The target is a helix-turn-helix domain-containing protein from Gammaproteobacteria.

Target sequence: MNVRESSLIAYDTLKTADLGRQEKQVLAGVALLIRTGQHTDGWVSRRQIAQLTGLETSTVAARTNSLIAAHRLVESEELTPCPVTGRNVHKVGLPASGGRAAA

Starting antibody Fv, numbered sequentially along each chain: VH: QVQLVQSGAEVKKPGSSVKVSCKASGGTFSNYAIGWVRQAPGQGLEWVGSVIASNGKTNYARKFQGRVTITADKSSNIAYMELTSLRFEDTAVYYCARDILFNKPPNVEHGSVIFRVWGQGTTVTVSS VL: QSALTQPPSASGSPGQSVTISCTGTYNGVEYLDFASWYQQHAGKVPKLMIFEDIIRSSGVPDRFSGSKSGNTASLTVSGLQAEDEADYYCSSYDDKLGESVFGGGTKLTVL

Predicted structure:
């Protein structure tokens, strides 16, 4: 099992009972994007999450920031092109063995 | 808004084949899985199979293996489902549907089979 | 071989909550990967309501919610309204095998 698959398995076993409904939806959305190959090296953009979940972009930004603060998501150090907008953005990924170095 | 427009109703004899088309307008399916779902009169939904438009990989329900071919031409935004050796029980409305995800194609082994956008359905009637 | 079992019918009065279950097996063993839920009004095309067990599709009212425990997924409709009367199908997919299956459907009646 590679590092990305190990991180996805760790997420599948994580308890989310302590998270709000929108936080759960954002986490589920990130996991779906990653496991279906809609990512670059484990990184997805906030716009991809917004398109998938139907949540407002500002809501996704707020929920991803709270999940990063809670160590449930990680943010990339590098700016890379968002597949939705084409603009270089910091992306998000799953923590621990699924997180790649800021990509 | 993307819409899926399917070819018209078909009346076919047992033992023949049918090929239903599904065209995306107002959008594309080049980074999506395209699936086919049928519904016999008064019955439930039944998944037939899907294709990943970017790489042509297919997955078919076991009961259709050997009789169905699903293809996608991403340059024209048209997907096809061909069902051969038709039987009376193949009489159904056949829906195409596009998966939920938008992204450029990575090298995925399996596409999404979560269908948000549906075609209007194509009635296929098998009768002698 | 994957199979999804739903009750054939469910009912509730306006304003109440109704929960529709979907129990999965693979080769006769308890198993359910990710679940989606579709609504179909008579004579209409299916509409995606919930995917990835819990995510509401865009435009779906928040009185529709999904959950999963073990091999059973659930669709809950709170604040039941007359227009919620429809057939509801769960669907399961296995992204490792690329397979999908639908449950037999549940006819929801609003009393």
């Amino acid at each position: 099992m590679n590092v990305r698959e190990s991180s996805l398995i760790a997420y599948d076993t994580l308890k989310t009972a302590d998270l709000g409904r929108q936080e759960k939806q954002v986490l589920a959305g990130v996991a779906l994007l990653i496991r279906t190959g809609q990512h670059t090296d484990g990184w997805v953009s906030r716009r991809q999450i917004a398109q998938l979940t139907g949540l407002e972009t500002s809501t996704v930004a707020a929920r991803t920031n709270s999940l990063i603060a809670a160590h449930r998501l990680v943010e990339s150090e590098e700016l890379t092109p968002c597949p939705v907008t084409g603009r270089n953005v910091h992306k998000v990924g799953l923590p621990a063995s699924g997180g790649r170095a800021a990509a | 808004q993307v819409q899926l427009v399917q070819s018209g109703a078909e009346v076919k004899k047992p033992g023949s084949s049918v090929k239903v088309s599904c065209k995306a307008s107002g959008g594309t399916f080049s980074n999506y899985a395209i699936g086919w779902v049928r519904q016999a009169p008064g019955q439930g939904l039944e998944w037939v199979g899907s294709v990943i438009a970017s790489n042509g990989k297919t997955n078919y329900a076991r009961k259709f293996q050997g009789r169905v071919t699903i293809t996608a031409d991403k340059s024209s935004n048209i997907a096809y489902m061909e069902l051969t050796s038709l039987r009376f029980e193949d009489t159904a409305v056949y829906y195409c549907a596009r998966d939920i995800l938008f992204n450029k194609p990575p090298n995925v082994e399996h596409g999404s089979v979560i269908f948000r956008v549906w075609g209007q359905g194509t009635t296929v009637t098998v009768s002698s | 071989q994957s199979a999804l079992t739903q009750p054939p019918s469910a009912s509730g009065s306006p304003g109440q909550s109704v929960t529709i279950s979907c129990t999965g097996t693979y080769n006769g063993v308890e198993y359910l990967d990710f679940a989606s839920w579709y609504q179909q009004h008579a004579g209409k095309v299916p509409k995606l309501m919930i995917f990835e067990d819990i995510i509401r599709s865009s435009g779906v009212p928040d009185r529709f919610s999904g959950s999963k425990s073990g091999n059973t997924a659930s669709l809950t409709v709170s604040g039941l309204q007359a227009e919620d009367e429809a057939d509801y199908y769960c669907s399961s997919y296995d992204d490792k095998l690329g397979e999908s299956v639908f449950g037999g459907g549940t006819k929801l009646t609003v009393l």

Every structure and binding outcome described here was predicted by computer rather than measured.

## Variant 1: light-chain F51M and I54K

Light-chain Phe51, a framework residue, rested against the target's Leu32 and Leu52, while Ile54 in CDR-L2 lay against the target's Lys24 and Ala28. Given F51M and I54K, the variant was expected to bind far more weakly than the starting design, which remained the baseline.

The variant could not be placed reliably on the target. Methionine may have been a poor substitute for a rigid ring against two leucines, and the new lysine may have been repelled by target Lys24, but the effects could not be separated.

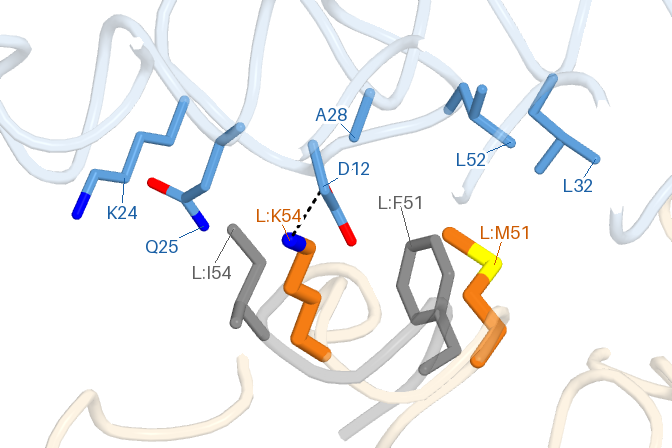
Light-chain F51M and I54K, with old side chains in gray, new ones in orange and target residues, including Lys24, Ala28, Leu32 and Leu52, in blue. These views use one predicted model apiece and draw its polar contacts as dashes; a bond that most other predictions lack is treated as absent in the text.

## Variant 2: heavy-chain P106G

Heavy-chain Pro106 sat in CDR-H3 and had no consistent contact with the target. P106G was likely a wash, and the baseline was kept.

Glycine did not engage the target either. Trading the most constrained residue for the most flexible suggested that rigidity mattered little at this spot.

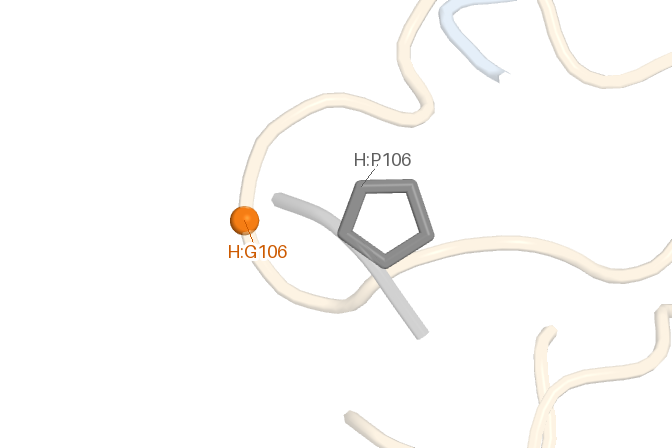
Heavy-chain P106G, with the old binder laid onto the new pose and no target residue near enough to draw.

## Variant 3: heavy-chain L101Y

In CDR-H3, heavy-chain Leu101 nestled against the target's Thr36 and Gln38. For the L101Y variant, predicted affinity declined, so leucine stayed.

No dependable binding arrangement emerged. Tyrosine's larger, flatter side chain and polar tip may have fitted poorly in the space leucine occupied.

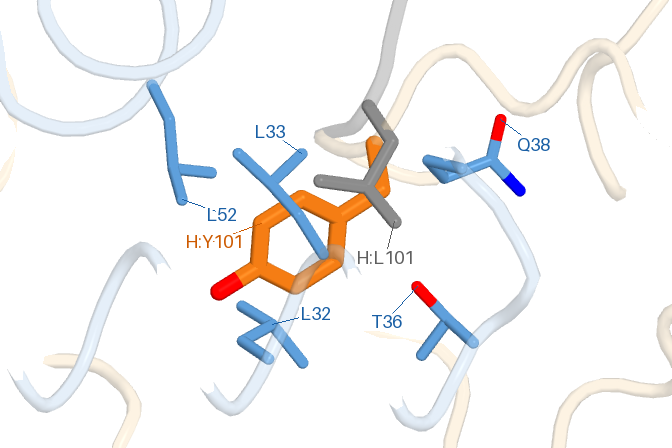
Heavy-chain L101Y laid onto the baseline pose, near target Leu32, Thr36, Gln38 and Leu52.

## Variant 4: heavy-chain F102I and light-chain F51N

Heavy-chain Phe102 in CDR-H3 leaned on the target's Gln51, and light-chain Phe51 covered the target's Leu32 and Leu52. Swapping in F102I and F51N was predicted to leave a much weaker binder, and neither change was kept.

The modelled complex was too uncertain to show new contacts. A small, polar asparagine would be an unpromising partner for two leucines. Both variants lacking light-chain Phe51 had fared badly, hinting that its ring mattered, although each carried a second change.

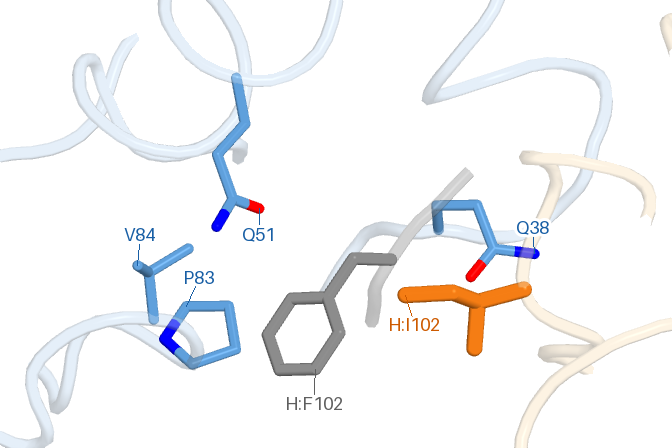
Heavy-chain F102I laid onto the baseline pose, with target Gln38, Gln51, Pro83 and Val84.

## Variant 5: heavy-chain R116E

Heavy-chain Arg116 in CDR-H3 made a hydrogen bond to the backbone of target Leu52. With the charge reversed by R116E, computed binding was on par with the baseline, which stayed in place.

Glutamate lost the hydrogen bond and found no lasting contact of its own. The bond probably contributed little, as often happens when water can satisfy the same polar groups.

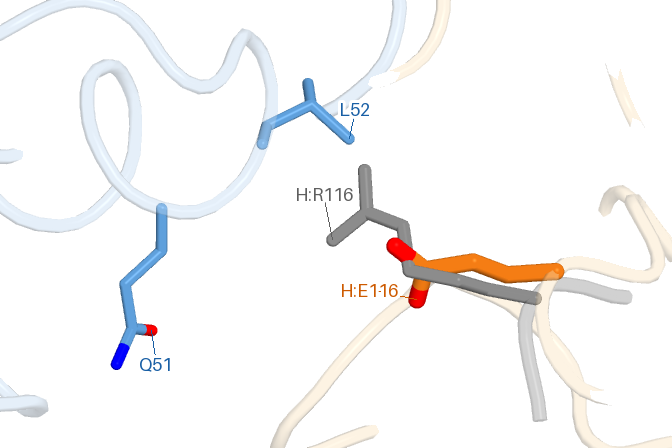
Heavy-chain R116E beside target Gln51 and Leu52.

## Variant 6: heavy-chain N103T and light-chain I54S

Heavy-chain Asn103 in CDR-H3 only grazed the target's Gln38 and Pro83, whereas light-chain Ile54 sat against the target's Lys24 and Ala28. With N103T and I54S, the antibody was predicted to bind far less strongly, and the pair was dropped.

Its position on the target was unresolved. Serine may have offered too little nonpolar surface for the target's alanine and the hydrocarbon stem of its lysine. The branched threonine could also have disturbed CDR-H3.

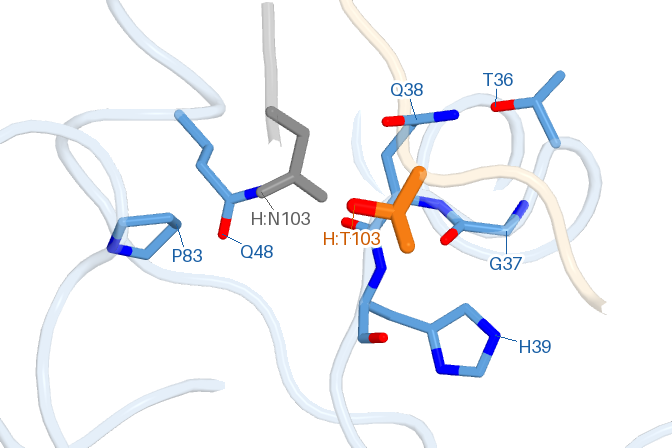
Heavy-chain N103T laid onto the baseline pose, with target residues including Thr36, Gln38 and Pro83.

## Variant 7: heavy-chain L101Q

This change put a polar amide in place of heavy-chain Leu101, the neighbor of target Thr36 and Gln38. Given L101Q, the variant was expected to fall short of the baseline in binding, and it was set aside.

There was no trustworthy pose to inspect. With tyrosine and glutamine both disfavored, the position seemed to suit a nonpolar side chain of about leucine's size.

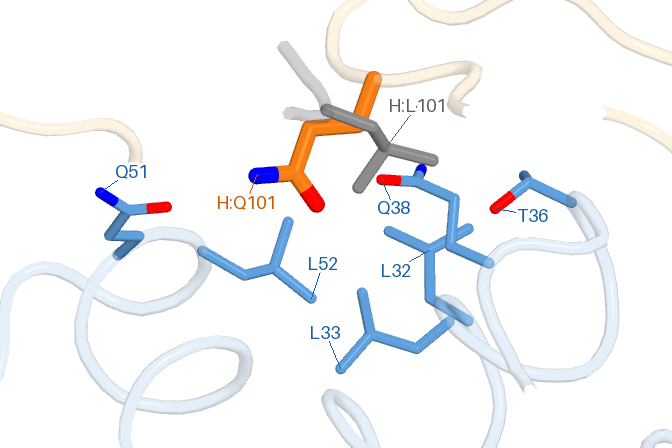
Heavy-chain L101Q among target residues including Leu32, Thr36, Gln38 and Leu52.

## Variant 8: light-chain F34W

Light-chain Phe34 in CDR-L1 lay against the target's Arg35. Enlarging its ring with F34W was likely a setback, so phenylalanine was retained.

The prediction did not settle on a clear complex. Tryptophan often pairs well with arginine, so the difficulty may have been room for the larger ring.

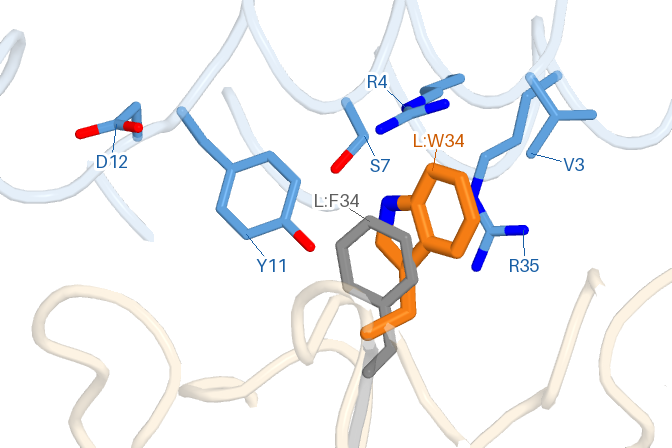
Light-chain F34W with target residues including Arg4, Tyr11, Asp12 and Arg35.

## Variant 9: heavy-chain K104G and light-chain I54V

Heavy-chain Lys104 in CDR-H3 just brushed target Gln38, and light-chain Ile54 contacted target Lys24 and Ala28. For the variant carrying K104G and I54V, predicted affinity improved greatly. It became the new baseline.

Light-chain Val54 fitted against the target's Lys24 and Gln25, and its backbone formed a hydrogen bond to that glutamine. Heavy-chain Gly104 had no persistent contact. Valine may have let CDR-L2 settle closer while keeping the branched, nonpolar character that lysine and serine lacked. Glycine may have eased a turn in CDR-H3. Neither change was tried alone, so neither could take the credit.

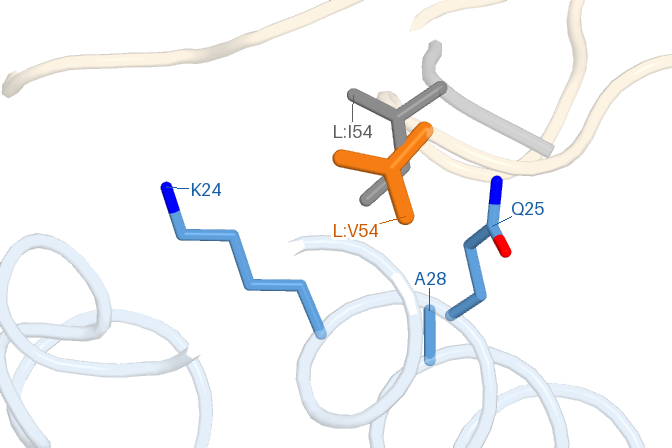
Light-chain I54V with target Lys24, Gln25 and Ala28.

## Variant 10: light-chain F34E and E52Q

In the new baseline, light-chain Phe34 touched the target's Leu8, Tyr11 and Arg35. Light-chain Glu52 in CDR-L2 formed a salt bridge with the same arginine and lay along target Ala28 and Leu32. Swapping in F34E and E52Q left a far weaker binder in the predictions, and both were discarded.

The new contacts could not be read with confidence. The pair removed both an aromatic partner and an established charge partner of target Arg35, and a glutamate at a different position apparently could not compensate.

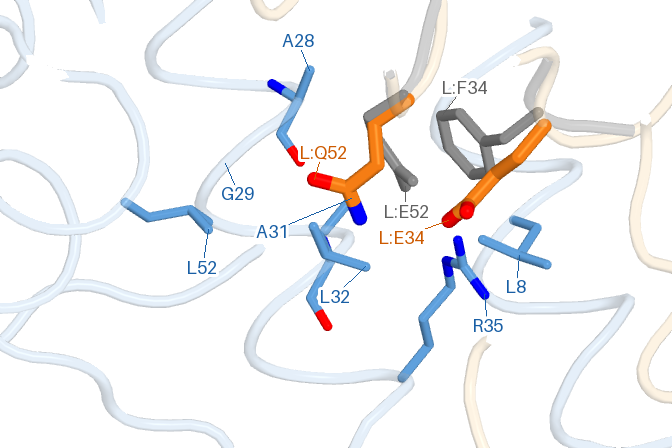
Light-chain F34E and E52Q laid onto the baseline pose, near target Leu8, Ala28, Leu32 and Arg35.

## Variant 11: heavy-chain F102P

Heavy-chain Phe102 still rested on target Gln51. With F102P, modelled binding was stronger than that of the baseline, and the change was carried forward alongside heavy-chain K104G and light-chain I54V.

The proline's backbone accepted a hydrogen bond from target Gln38, and heavy-chain Gly104 gained a backbone-to-backbone hydrogen bond with target Thr36. Elsewhere, light-chain Asp95 lost its packing against target Arg4, though the two were linked by a salt bridge. Proline restricts backbone rotation, so it may have held CDR-H3 in a shape whose hydrogen bonds outweighed the lost aromatic contact.

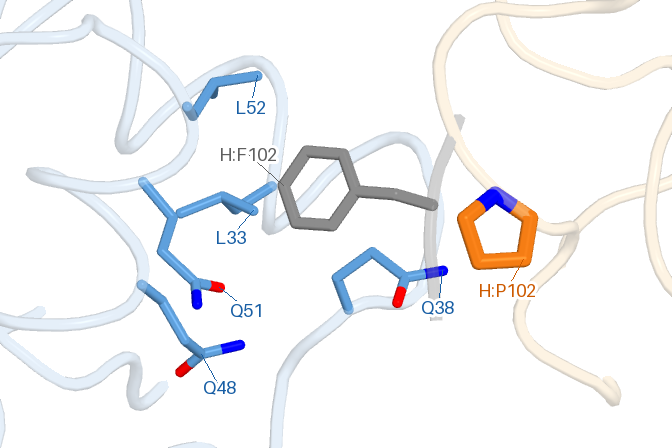
Heavy-chain F102P with target residues including Gln38, Gln48 and Gln51.

## Variant 12: heavy-chain P105T

Further along CDR-H3, heavy-chain Pro105 made no regular contact with the target. With P105T, the antibody was expected to bind less strongly, and the baseline stood.

Threonine made none either, so contacts did not explain the result. Proline may have helped shape the neighboring stretch of loop.

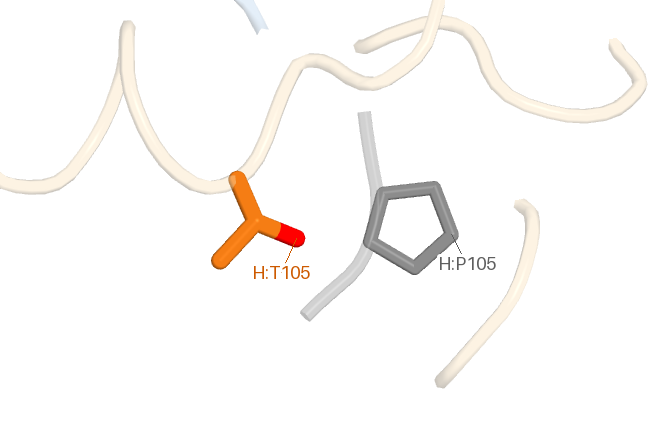
Heavy-chain P105T, with the old binder laid onto the new pose and no target residue within drawing range.

## Variant 13: heavy-chain P105T and S112A

Here the change at heavy-chain Pro105, which lacked a target partner, was paired with one at Ser112, a CDR-H3 residue that skimmed the target's Leu32, Arg35 and Thr36. Given P105T and S112A, the variant was expected to bind more weakly than the baseline and was not adopted.

Neither new residue held a contact, although heavy-chain Pro102 gained packing against target Gln38. P105T alone could account for the decline, and S112A evidently did not rescue it.

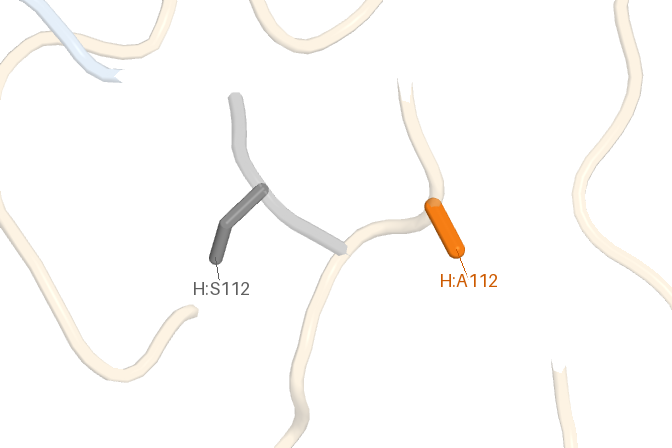
Heavy-chain S112A, with the old binder laid onto the new pose and no target residue close enough to show.

## Variant 14: heavy-chain L101G and light-chain D95G

By now heavy-chain Leu101 sat against the target's Leu32, Thr36 and Leu52, while light-chain Asp95 in CDR-L3 had its salt bridge with target Arg4. Removing both side chains with L101G and D95G was likely a setback, and the baseline was unchanged.

Heavy-chain Gly101 made only glancing contact with target Gln38, and light-chain Gly95 had no stable partner. The antibody shifted, and heavy-chain Pro102 picked up packing against that same glutamine. Lost hydrophobic contact, the lost charge pair or both could have been responsible.

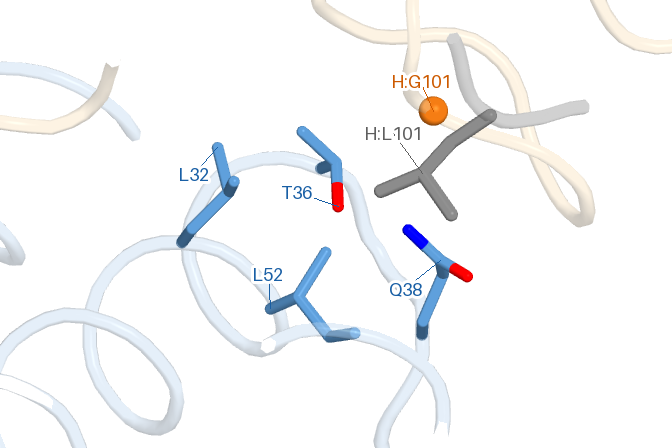
Heavy-chain L101G with target Leu32, Thr36, Gln38 and Leu52.

## Variant 15: light-chain E52L and R56Q

Light-chain Glu52 touched target Ala28 and Leu32 and paired with target Arg35. Also in CDR-L2, light-chain Arg56 sat near another positive charge, target Arg21. For the variant with E52L and R56Q, predicted affinity declined sharply, and it was rejected.

Light-chain Leu52 kept the packing but could not form the salt bridge, while light-chain Gln56 made a hydrogen bond to target Arg21. The pose moved, breaking the hydrogen bonds from heavy-chain Gly104 to target Thr36 and from light-chain Val54 to target Gln25. Light-chain Phe51 also came away from target Leu32. The salt bridge may have anchored the whole arrangement, though neither change was isolated.

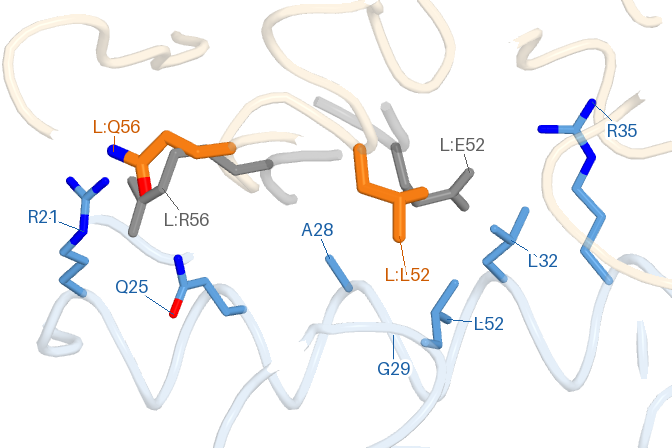
Light-chain E52L and R56Q with target residues including Arg21, Ala28, Leu32 and Arg35.

## What this target wants from a binder

The best design was variant 11, which carried heavy-chain F102P and K104G plus light-chain I54V and was predicted to bind far better than the starting antibody.

Final sequence: VH: QVQLVQSGAEVKKPGSSVKVSCKASGGTFSNYAIGWVRQAPGQGLEWVGSVIASNGKTNYARKFQGRVTITADKSSNIAYMELTSLRFEDTAVYYCARDILPNGPPNVEHGSVIFRVWGQGTTVTVSS VL: QSALTQPPSASGSPGQSVTISCTGTYNGVEYLDFASWYQQHAGKVPKLMIFEDVIRSSGVPDRFSGSKSGNTASLTVSGLQAEDEADYYCSSYDDKLGESVFGGGTKLTVL

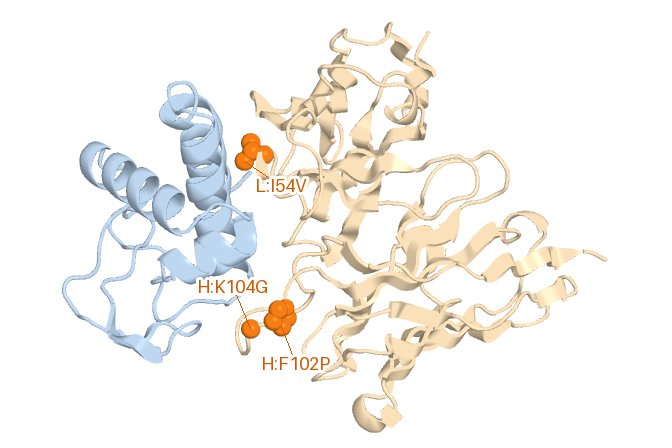
The whole final complex, with the target in pale blue, the binder in pale orange and side chains that differ from the start as orange spheres.

The predictions favored nonpolar cover over the target's Leu32 and Leu52. Heavy-chain Leu101 and light-chain Phe51 reached both, and heavy-chain Ile114 added contact with the former. Branched nonpolar side chains also suited the helix bearing target Lys24, Gln25 and Ala28, where light-chain Val54 and Ile55 sat.

Around this core, the favored design met target Arg35 with an acid at light-chain position 52 and a phenylalanine-sized ring at light-chain position 34. Light-chain Asp95 paired with target Arg4, and light-chain Tyr31 rested on target Ile9. Near target Thr36 and Gln38, loop shape appeared to count for more than side-chain bulk: heavy-chain Pro102 and Gly104 bonded through their backbones, perhaps supported by Pro105.

The predictions argued against a bulky or polar residue at heavy-chain position 101, a larger ring at light-chain position 34 and threonine in place of heavy-chain Pro105. Less certainly, because the evidence came from paired changes, they disfavored replacing light-chain Phe51, putting a polar or charged residue at light-chain position 54 and giving up either salt bridge.